Fitting an antibody to an archaeal RelE/ParE toxin

The binder covers a patch of the target where a strand near the N-terminus lies beside helices bearing both hydrophobic and charged side chains. The target is an archaeal RelE/ParE family toxin from a type II toxin-antitoxin system, and the binder is an antibody Fv. Nothing here is measured: every structure and every effect on binding is a computed prediction.

Target: MTFTVTLASQPRKFIKKLSEPNLARVFKKLDALSSNPLPKGAKIVEGRREKTYRVRAGDIRILYTVFWEEKVVLISIIDRRPTAYR

Starting design: VH: EVQLQQPGPVLVKPGPSVKISCKASGFTSSIVMYHWVKQSHGKSLEWIGLVVSGLDLTYYNQQFKGKATLTVDTSSSTAYMDLNSLTSEDSAVYYCTRSTIGSGVMDVWGTGTTVTVSS VL: QIVLTQSPALMAASPGEKVTITCSVSSSVDDEDLHWYQQKSETSPKPWIYGTSNLASGVPVRFSGSGSGTSYSLTISSMEAEDAATYYCQQGDIFSVTFGGGTKLEIK

Structure prediction before any mutation:
């Protein structure tokens, strides 16, 4: 079963700022979601209006919603976790 | 069936440019990476670069920057490579290929376009 | 710049012989990013082995791949006439790709 991965506006802009190694990590994760939208390590994000899942590519988190009937994975947010906090 | 269709052989003079199309059919992914590969007669494969359909991202092998320009028309599912300032060293077979977004493996290859630059 | 050196450049094998083709990489690479292609005369290359050891669809089980770091190989356990072709290794993630020089394998 293969899902179509679609990026919202924010992920499209964020991706353009990534270094090539980080972009490759994100793309590998997106490709994995097209095959299995609920991989091991996927977690539900609380407090979102739509049911939202999260996966990580290193220090980059990827938030998405799955449209099971349409076989679409909509990537709503891609961002980098703060690394400076303790 | 997933296919990449390229034009047949072209014969061109030194100096001007040539634009080679790569028409995709049978693809189901919303994000497609089109690569271009040069193969000179009797020689190895050289990666030219890639364009990512719909994301306005293009990456070039440094050796081909300024020589090749890669574009894609998402509405027609067609990738293009423009070669400028043609010399006899540009005579080769040029392939377009596809990889999935997360893999470096080129799993679909076009039929190839032979470009012959007359001297 | 990563350089892939294939060895030998040209070889011949009799039917039934074991064939091993090597790909040396100038700097260590991830084995998931090392791939092999088969090209026959007058045709486009075909994916043959991906991620070092995974056979592409339709590839006979007499083919295998192995390696890590800077040294990789493609092996044919028992040569058949249809295996005569040129084999290329490729390294790189999706944004930086290089190919080896090729190994032309002929049937004796």
């Amino acid at each position: 079963m293969t899902f179509t991965v679609t990026l919202a506006s924010q992920p499209r802009k964020f991706i353009k700022k990534l270094s090539e190694p980080n972009l490759a990590r994100v793309f590998k994760k997106l490709d994995a979601l097209s095959s299995n939208p609920l991989p091991k390590g996927a977690k539900i994000v609380e407090g979102r209006r739509e049911k939202t899942y999260r996966v990580r590519a290193g220090d980059i988190r990827i938030l998405y919603t799955v449209f099971w009937e349409e076989k679409v994975v909509l990537i709503s947010i891609i961002d980098r976790r703060p690394t400076a906090y303790r | 069936e997933v296919q990449l269709q390229q034009p047949g052989p072209v014969l061109v003079k030194p100096g001007p440019s040539v634009k080679i199309s790569c028409k995709a059919s049978g693809f189901t992914s919303s994000i497609v990476m089109y690569h271009w590969v040069k193969q000179s007669h009797g020689k190895s494969l050289e990666w030219i670069g890639l364009v990512v359909s719909g994301l306005d991202l293009t990456y070039y092998n440094q050796q081909f920057k300024g020589k090749a320009t890669l574009t894609v028309d998402t509405s027609s599912s067609t990738a293009y490579m423009d070669l400028n300032s043609l010399t006899s060293e540009d005579s080769a077979v040029y392939y377009c290929t596809r990889s999935t977004i997360g893999s470096g493996v080129m799993d679909v290859w076009g039929t190839g376009t032979t470009v012959t630059v007359s001297s | 710049q990563i350089v892939l050196t294939q060895s030998p450049a040209l070889m011949a094998a009799s039917p039934g012989e074991k064939v091993t083709i090597t790909c040396s990489v100038s700097s260590s690479v991830d084995d998931e990013d090392l791939h092999w292609y088969q090209q026959k005369s007058e045709t486009s290359p075909k994916p043959w082995i991906y991620g070092t050891s995974n056979l592409a669809s339709g590839v006979p089980v007499r083919f295998s791949g192995s390696g890590s770091g800077t040294s990789y190989s493609l092996t044919i356990s028992s040569m058949e006439a249809e295996d005569a072709a040129t084999y290329y290794c490729q390294q790189g993630d999706i944004f930086s790709v290089t190919f080896g020089g090729g190994t032309k394998l002929e049937i004796k």

Binder residues carry H: for the heavy chain or L: for the light chain, while target residues have no prefix. Numbering is sequential along each chain. Each candidate is built on and compared with the baseline, the best design so far, and its substitutions are dropped unless stated otherwise.

Problem: If H:G102N were made, would predicted binding suffer?

Solution: Yes, it would. This CDR-H3 glycine grazes F27, K28 and D31, and with asparagine the binder has no reliable placement. There may be little room for a side chain.

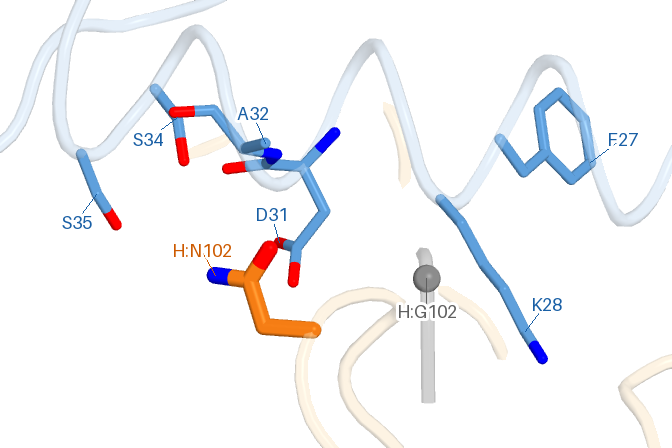
H:G102N overlaid on the baseline pose near F27, K28 and D31, with the old residue gray, the new one orange and the target blue. Each close-up shows one of several predicted models, with close polar atoms joined by dashes; the description keeps to bonds found in a majority of the models.

Problem: Does H:Y59A+L:I94W leave predicted binding increased, decreased or unchanged?

Solution: Greatly decreased. H:Y59 in CDR-H2 rests against E20, and L:I94 in CDR-L3 against A24 and F27. Removing one ring while adding a bulky one elsewhere leaves no dependable complex, and either change could be responsible.

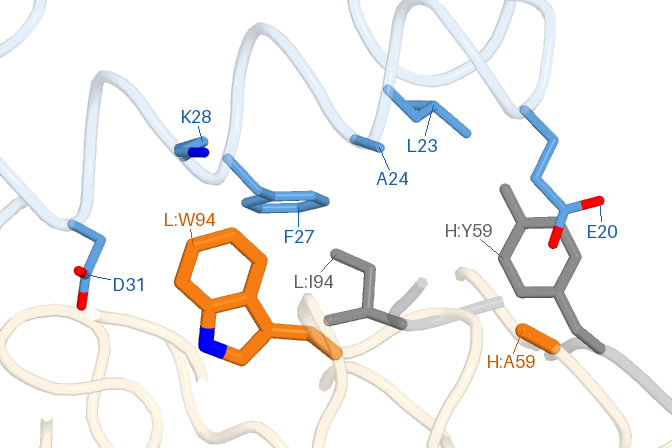
H:Y59A+L:I94W with E20, A24 and F27.

Problem: How does L:F95M affect recognition of the target?

Solution: Recognition is predicted to suffer. The CDR-L3 phenylalanine lies against E20, L23, A24 and F27. Methionine keeps the other contacts but loses F27, suggesting that a flexible chain substitutes poorly for contact between aromatic rings.

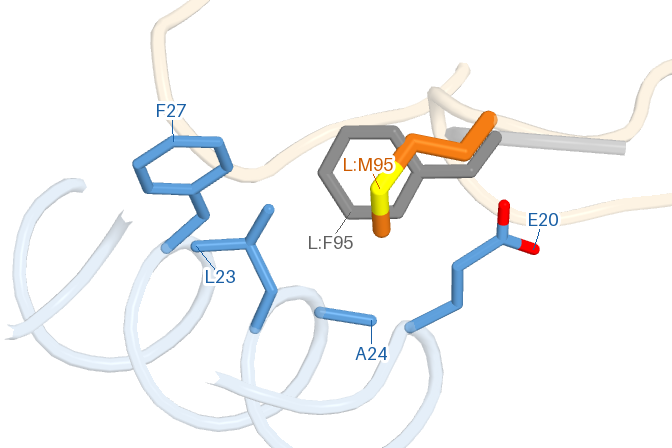
L:F95M with E20, L23, A24 and F27.

Problem: Would H:G54Y harm binding?

Solution: No, predicted binding holds about steady, and the baseline stays. Either residue at this CDR-H2 position hydrogen-bonds to R12 through its backbone. The ring adds no contact, and the salt bridge from H:D56 to K16 disappears at little apparent cost.

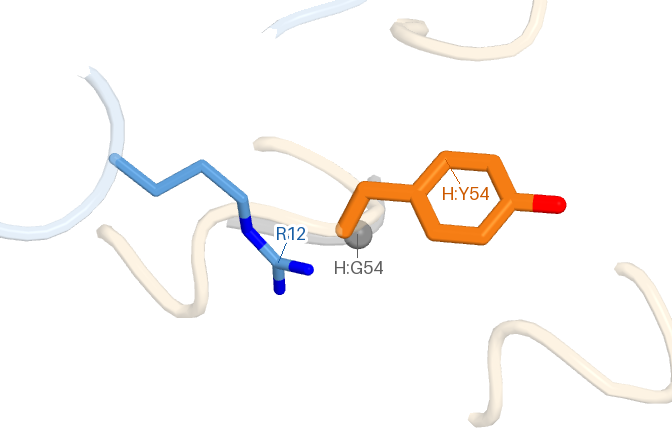
H:G54Y beside R12.

Problem: How would you classify the effect of H:G102S on predicted binding?

Solution: Sharply decreased. Glycine's light contact with F27, K28 and D31 gives way to an uncertain binding arrangement. Even a small side chain seems unwelcome, perhaps because the loop needs glycine's backbone freedom.

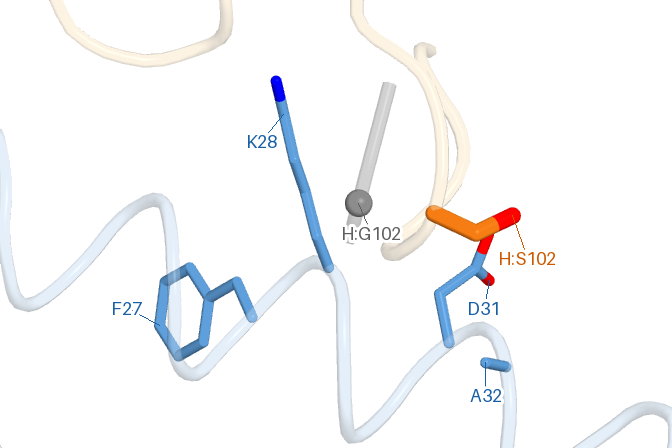
H:G102S overlaid on the baseline pose near F27, K28 and D31.

Problem: What does H:I101Y+H:G102E do to recognition?

Solution: Predicted recognition suffers badly. H:I101 in CDR-H3 sits against F27 and D31, but the candidate cannot be placed reliably. Tyrosine may crowd the helix and glutamate may repel D31, though their effects cannot be separated.

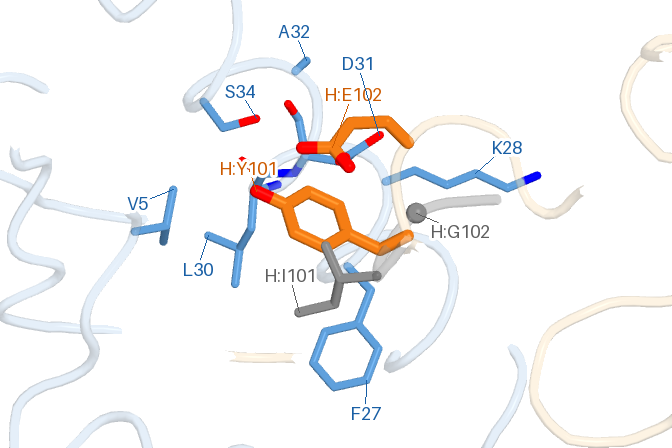
H:I101Y+H:G102E overlaid on the baseline pose near F27, K28 and D31.

Problem: If H:T28D+H:G102K were made, would binding suffer?

Solution: Yes, severely in the prediction. H:T28 in CDR-H1 only brushes T4, and the new contacts are uncertain. Losing the glycine beside the target helix could suffice, but the aspartate is not tested alone.

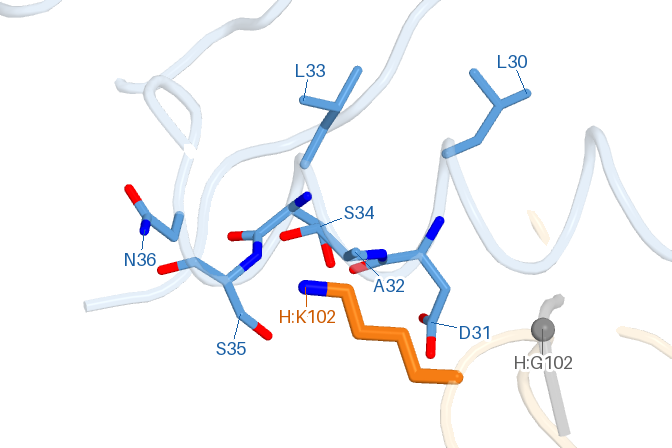
H:G102K overlaid on the baseline pose near L30, D31 and S34.

Problem: Is predicted binding increased, decreased or unchanged by H:G102M?

Solution: Decreased. No trustworthy arrangement emerges when methionine replaces the glycine next to F27, K28 and D31. A flexible, nonpolar side chain apparently cannot stand in for it either.

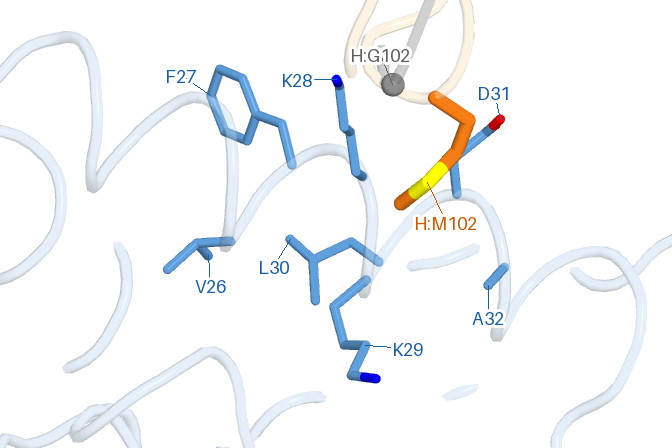
H:G102M overlaid on the baseline pose near F27, K28 and D31.

Problem: Can you explain the effect of H:T28L+H:G54Q on recognition?

Solution: Predicted recognition improves, and this candidate becomes the baseline. Glutamine keeps the backbone hydrogen bond to R12 and adds one through its side chain, whose amide suits arginine's donor groups. Leucine makes no lasting contact where threonine brushed T4. The H:D56 bridge to K16 and the H:I101 contact with D31 are lost. Glutamine offers a plausible explanation, but neither substitution is isolated.

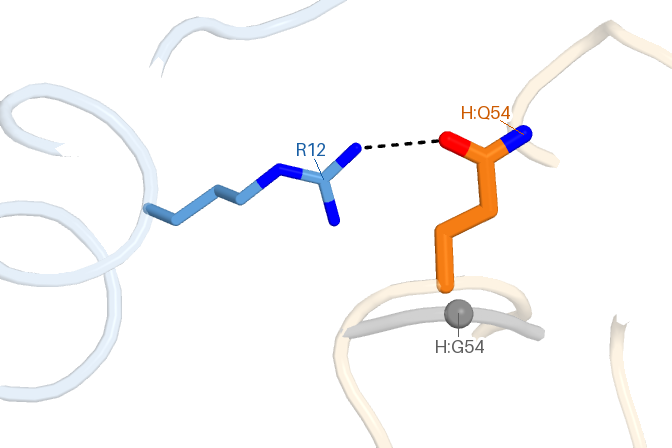
H:G54Q beside R12.

Problem: Would binding suffer with H:L55Y?

Solution: Yes, predicted binding falls steeply. In the baseline, this CDR-H2 leucine nestles among L7, R12 and F27, with a backbone hydrogen bond to K16. Tyrosine yields no reliable complex, possibly because its ring is too large for that space.

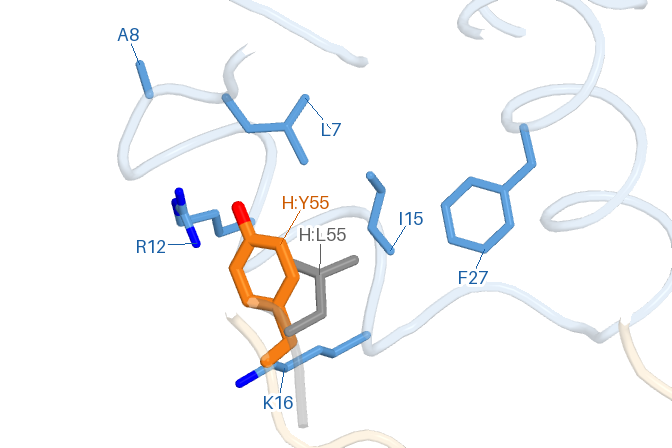
H:L55Y overlaid on the baseline pose near L7, R12, K16 and F27.

Problem: Does H:I101V increase predicted binding, decrease it or leave it unchanged?

Solution: It increases it, and the substitution is kept. Isoleucine touches F27 and L30, whereas the shorter valine keeps F27 and forms a backbone hydrogen bond to D31. Along the target strand, H:S30 gains contact with T4, and H:I31 settles against V5 with a backbone-to-backbone hydrogen bond. H:Q54 loses its side-chain bond to R12. Trimming the side chain may let the heavy chain seat more closely.

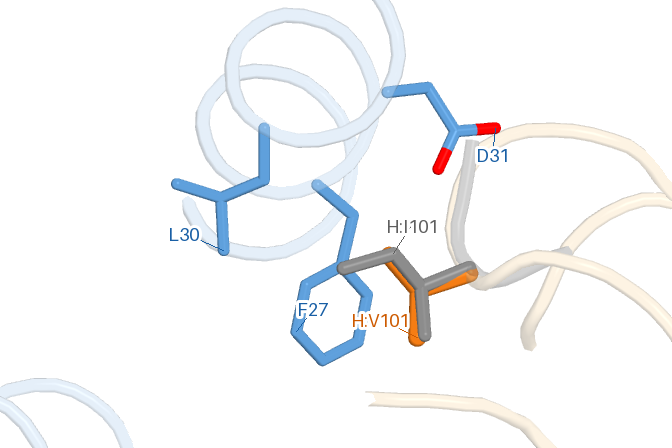
H:I101V with F27, L30 and D31.

Problem: How does recognition respond to H:G102L?

Solution: It is predicted to suffer greatly. The glycine backbone now hydrogen-bonds to K28 and D31. Leucine leaves the binder's position unresolved, plausibly by obstructing that close approach.

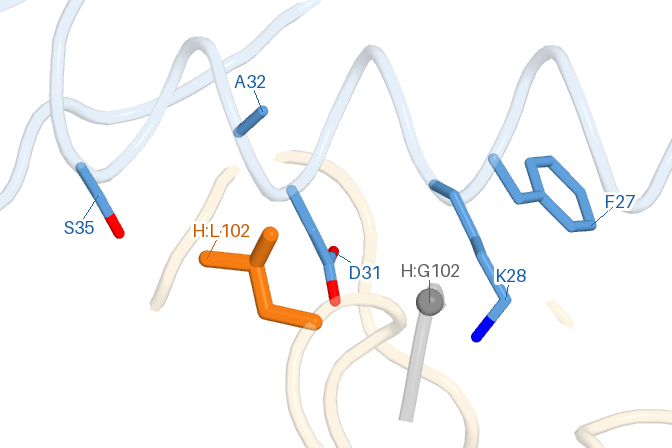
H:G102L overlaid on the baseline pose near F27, K28 and D31.

Problem: If H:S30R were made, would binding suffer?

Solution: Yes, it is expected to weaken. The CDR-H1 serine touches T4 and hydrogen-bonds to the backbone of V5. Arginine keeps only the T4 contact, and H:Q54 loses its contact with T6. A short hydroxyl side chain seems better matched to the strand's backbone.

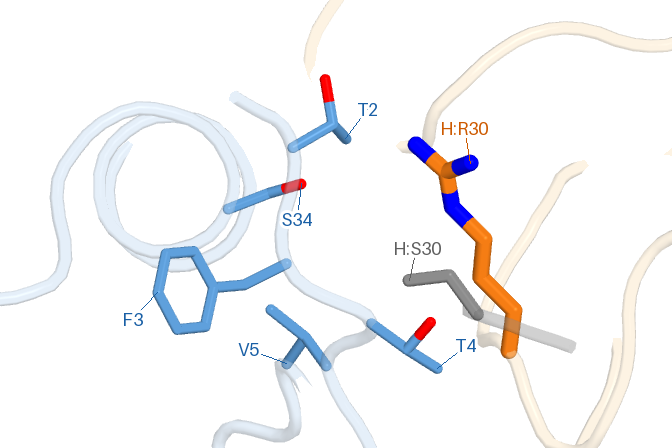
H:S30R with F3, T4 and V5.

Problem: How would you classify predicted binding after H:L55V?

Solution: Increased, so valine joins the baseline. Leucine contacts L7, R12, I15 and F27 and bonds to K16 through its backbone, while valine touches only R12 and I15. These losses do not explain the gain, although a smaller residue might ease crowding.

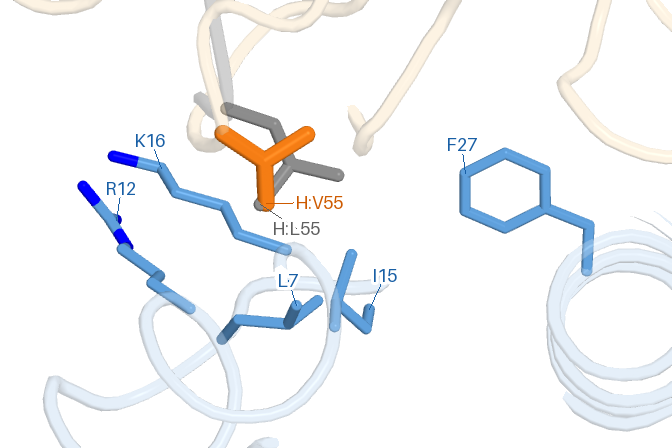
H:L55V with L7, R12, I15, K16 and F27.

Problem: What happens to recognition with H:Q54G+H:V101L?

Solution: Predicted recognition drops sharply. By now glutamine lies against T6 and R12 and hydrogen-bonds to T6 and the L7 backbone, whereas glycine offers only a backbone bond to R12. Leucine trades valine's F27 contact and D31 hydrogen bond for packing against L30 and D31.

H:L28 and H:S30 also lose T4, and H:I31 loses its backbone bond to V5. A regained salt bridge from L:D33 to K28 does not compensate. The hold on the strand appears to loosen, through either substitution or both.

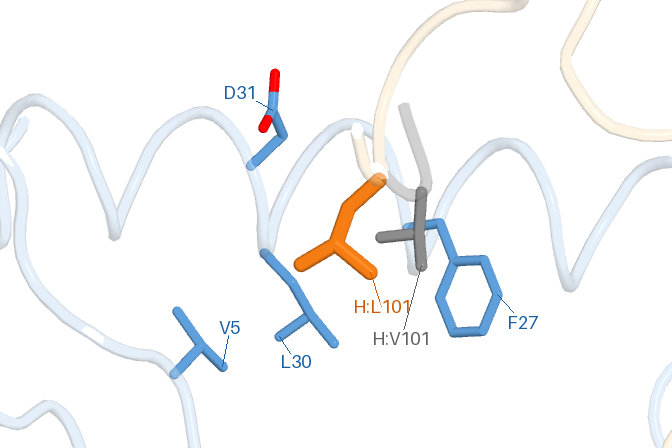
H:V101L with V5, F27, L30 and D31.

Problem: Would H:T100A weaken binding?

Solution: No, predicted binding is about the same, and the baseline keeps threonine. Its hydroxyl, in CDR-H3, hydrogen-bonds to D31, which alanine hardly reaches. That bond seems dispensable, as do the contacts of H:L28 with T4 and H:Q54 with T6 through packing, which also lapse.

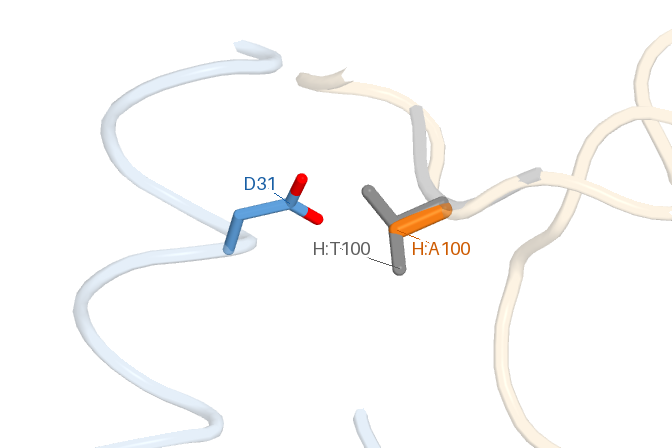
H:T100A beside D31.

Problem: With H:L28S, is predicted binding increased, decreased or unchanged?

Solution: Essentially unchanged, so leucine stays. Serine gives up leucine's contact with T4, and H:Q54 no longer rests against T6. A hydrophobic side chain here appears to contribute little.

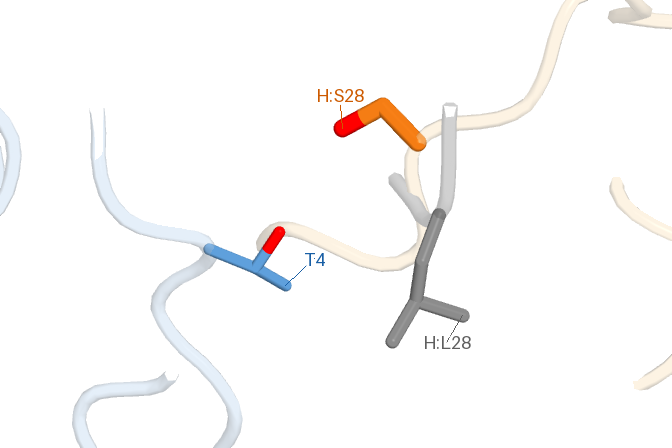
H:L28S beside T4.

Problem: How does H:G102F affect recognition?

Solution: Predicted recognition suffers heavily. Where glycine's backbone bonds to K28 and D31, phenylalanine gives no credible placement. This again suggests a need for glycine, although size alone does not explain why some replacements cost more than others.

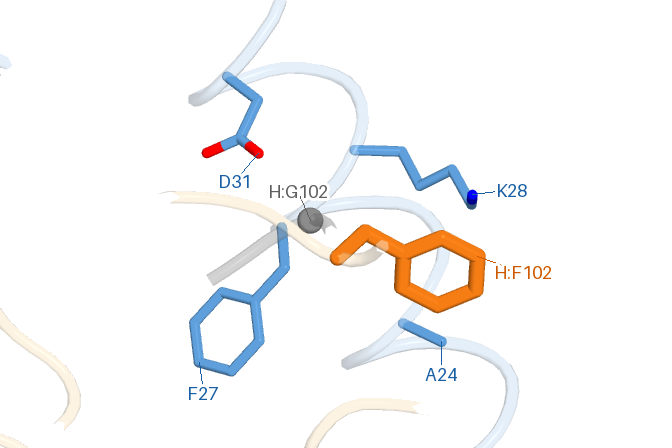
H:G102F overlaid on the baseline pose near A24, F27, K28 and D31.

The best design carries H:T28L+H:G54Q+H:L55V+H:I101V. It is predicted to bind far better than the starting design, and its interface is modelled with confidence.

Final design: VH: EVQLQQPGPVLVKPGPSVKISCKASGFLSSIVMYHWVKQSHGKSLEWIGLVVSQVDLTYYNQQFKGKATLTVDTSSSTAYMDLNSLTSEDSAVYYCTRSTVGSGVMDVWGTGTTVTVSS VL: QIVLTQSPALMAASPGEKVTITCSVSSSVDDEDLHWYQQKSETSPKPWIYGTSNLASGVPVRFSGSGSGTSYSLTISSMEAEDAATYYCQQGDIFSVTFGGGTKLEIK

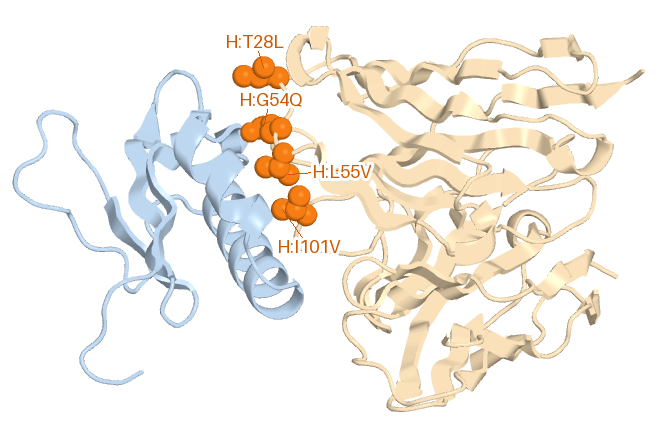
The final complex, with the target pale blue, the binder pale orange and side chains that differ from the start as orange spheres.

The predictions favor a binder that engages the target's strand and helices together. Along the strand, they favor hydrogen bonding: a short hydroxyl at H:S30 and the backbone of H:I31 meet V5, while H:Q54 reaches T6 and L7, though glutamine's benefit is never tested alone. Against the helices, they favor compact valines at H:55, beside R12 and I15, and at H:101, beside F27. They also favor glycine at H:102, whose backbone meets K28 and D31, and an aromatic ring at L:95 over L23 and F27.

H:M33 on F27, H:Y59 on E20, L:I94 on A24 and the salt bridge from L:E32 to K28 add to the modelled interface, but their individual worth is unknown. H:28 and H:100 appear more forgiving. The predictions argue against any side chain at H:102, tyrosine at H:55, arginine at H:30 and methionine at L:95. Larger residues at H:101 also deserve caution, although leucine and tyrosine are tried there only alongside other substitutions.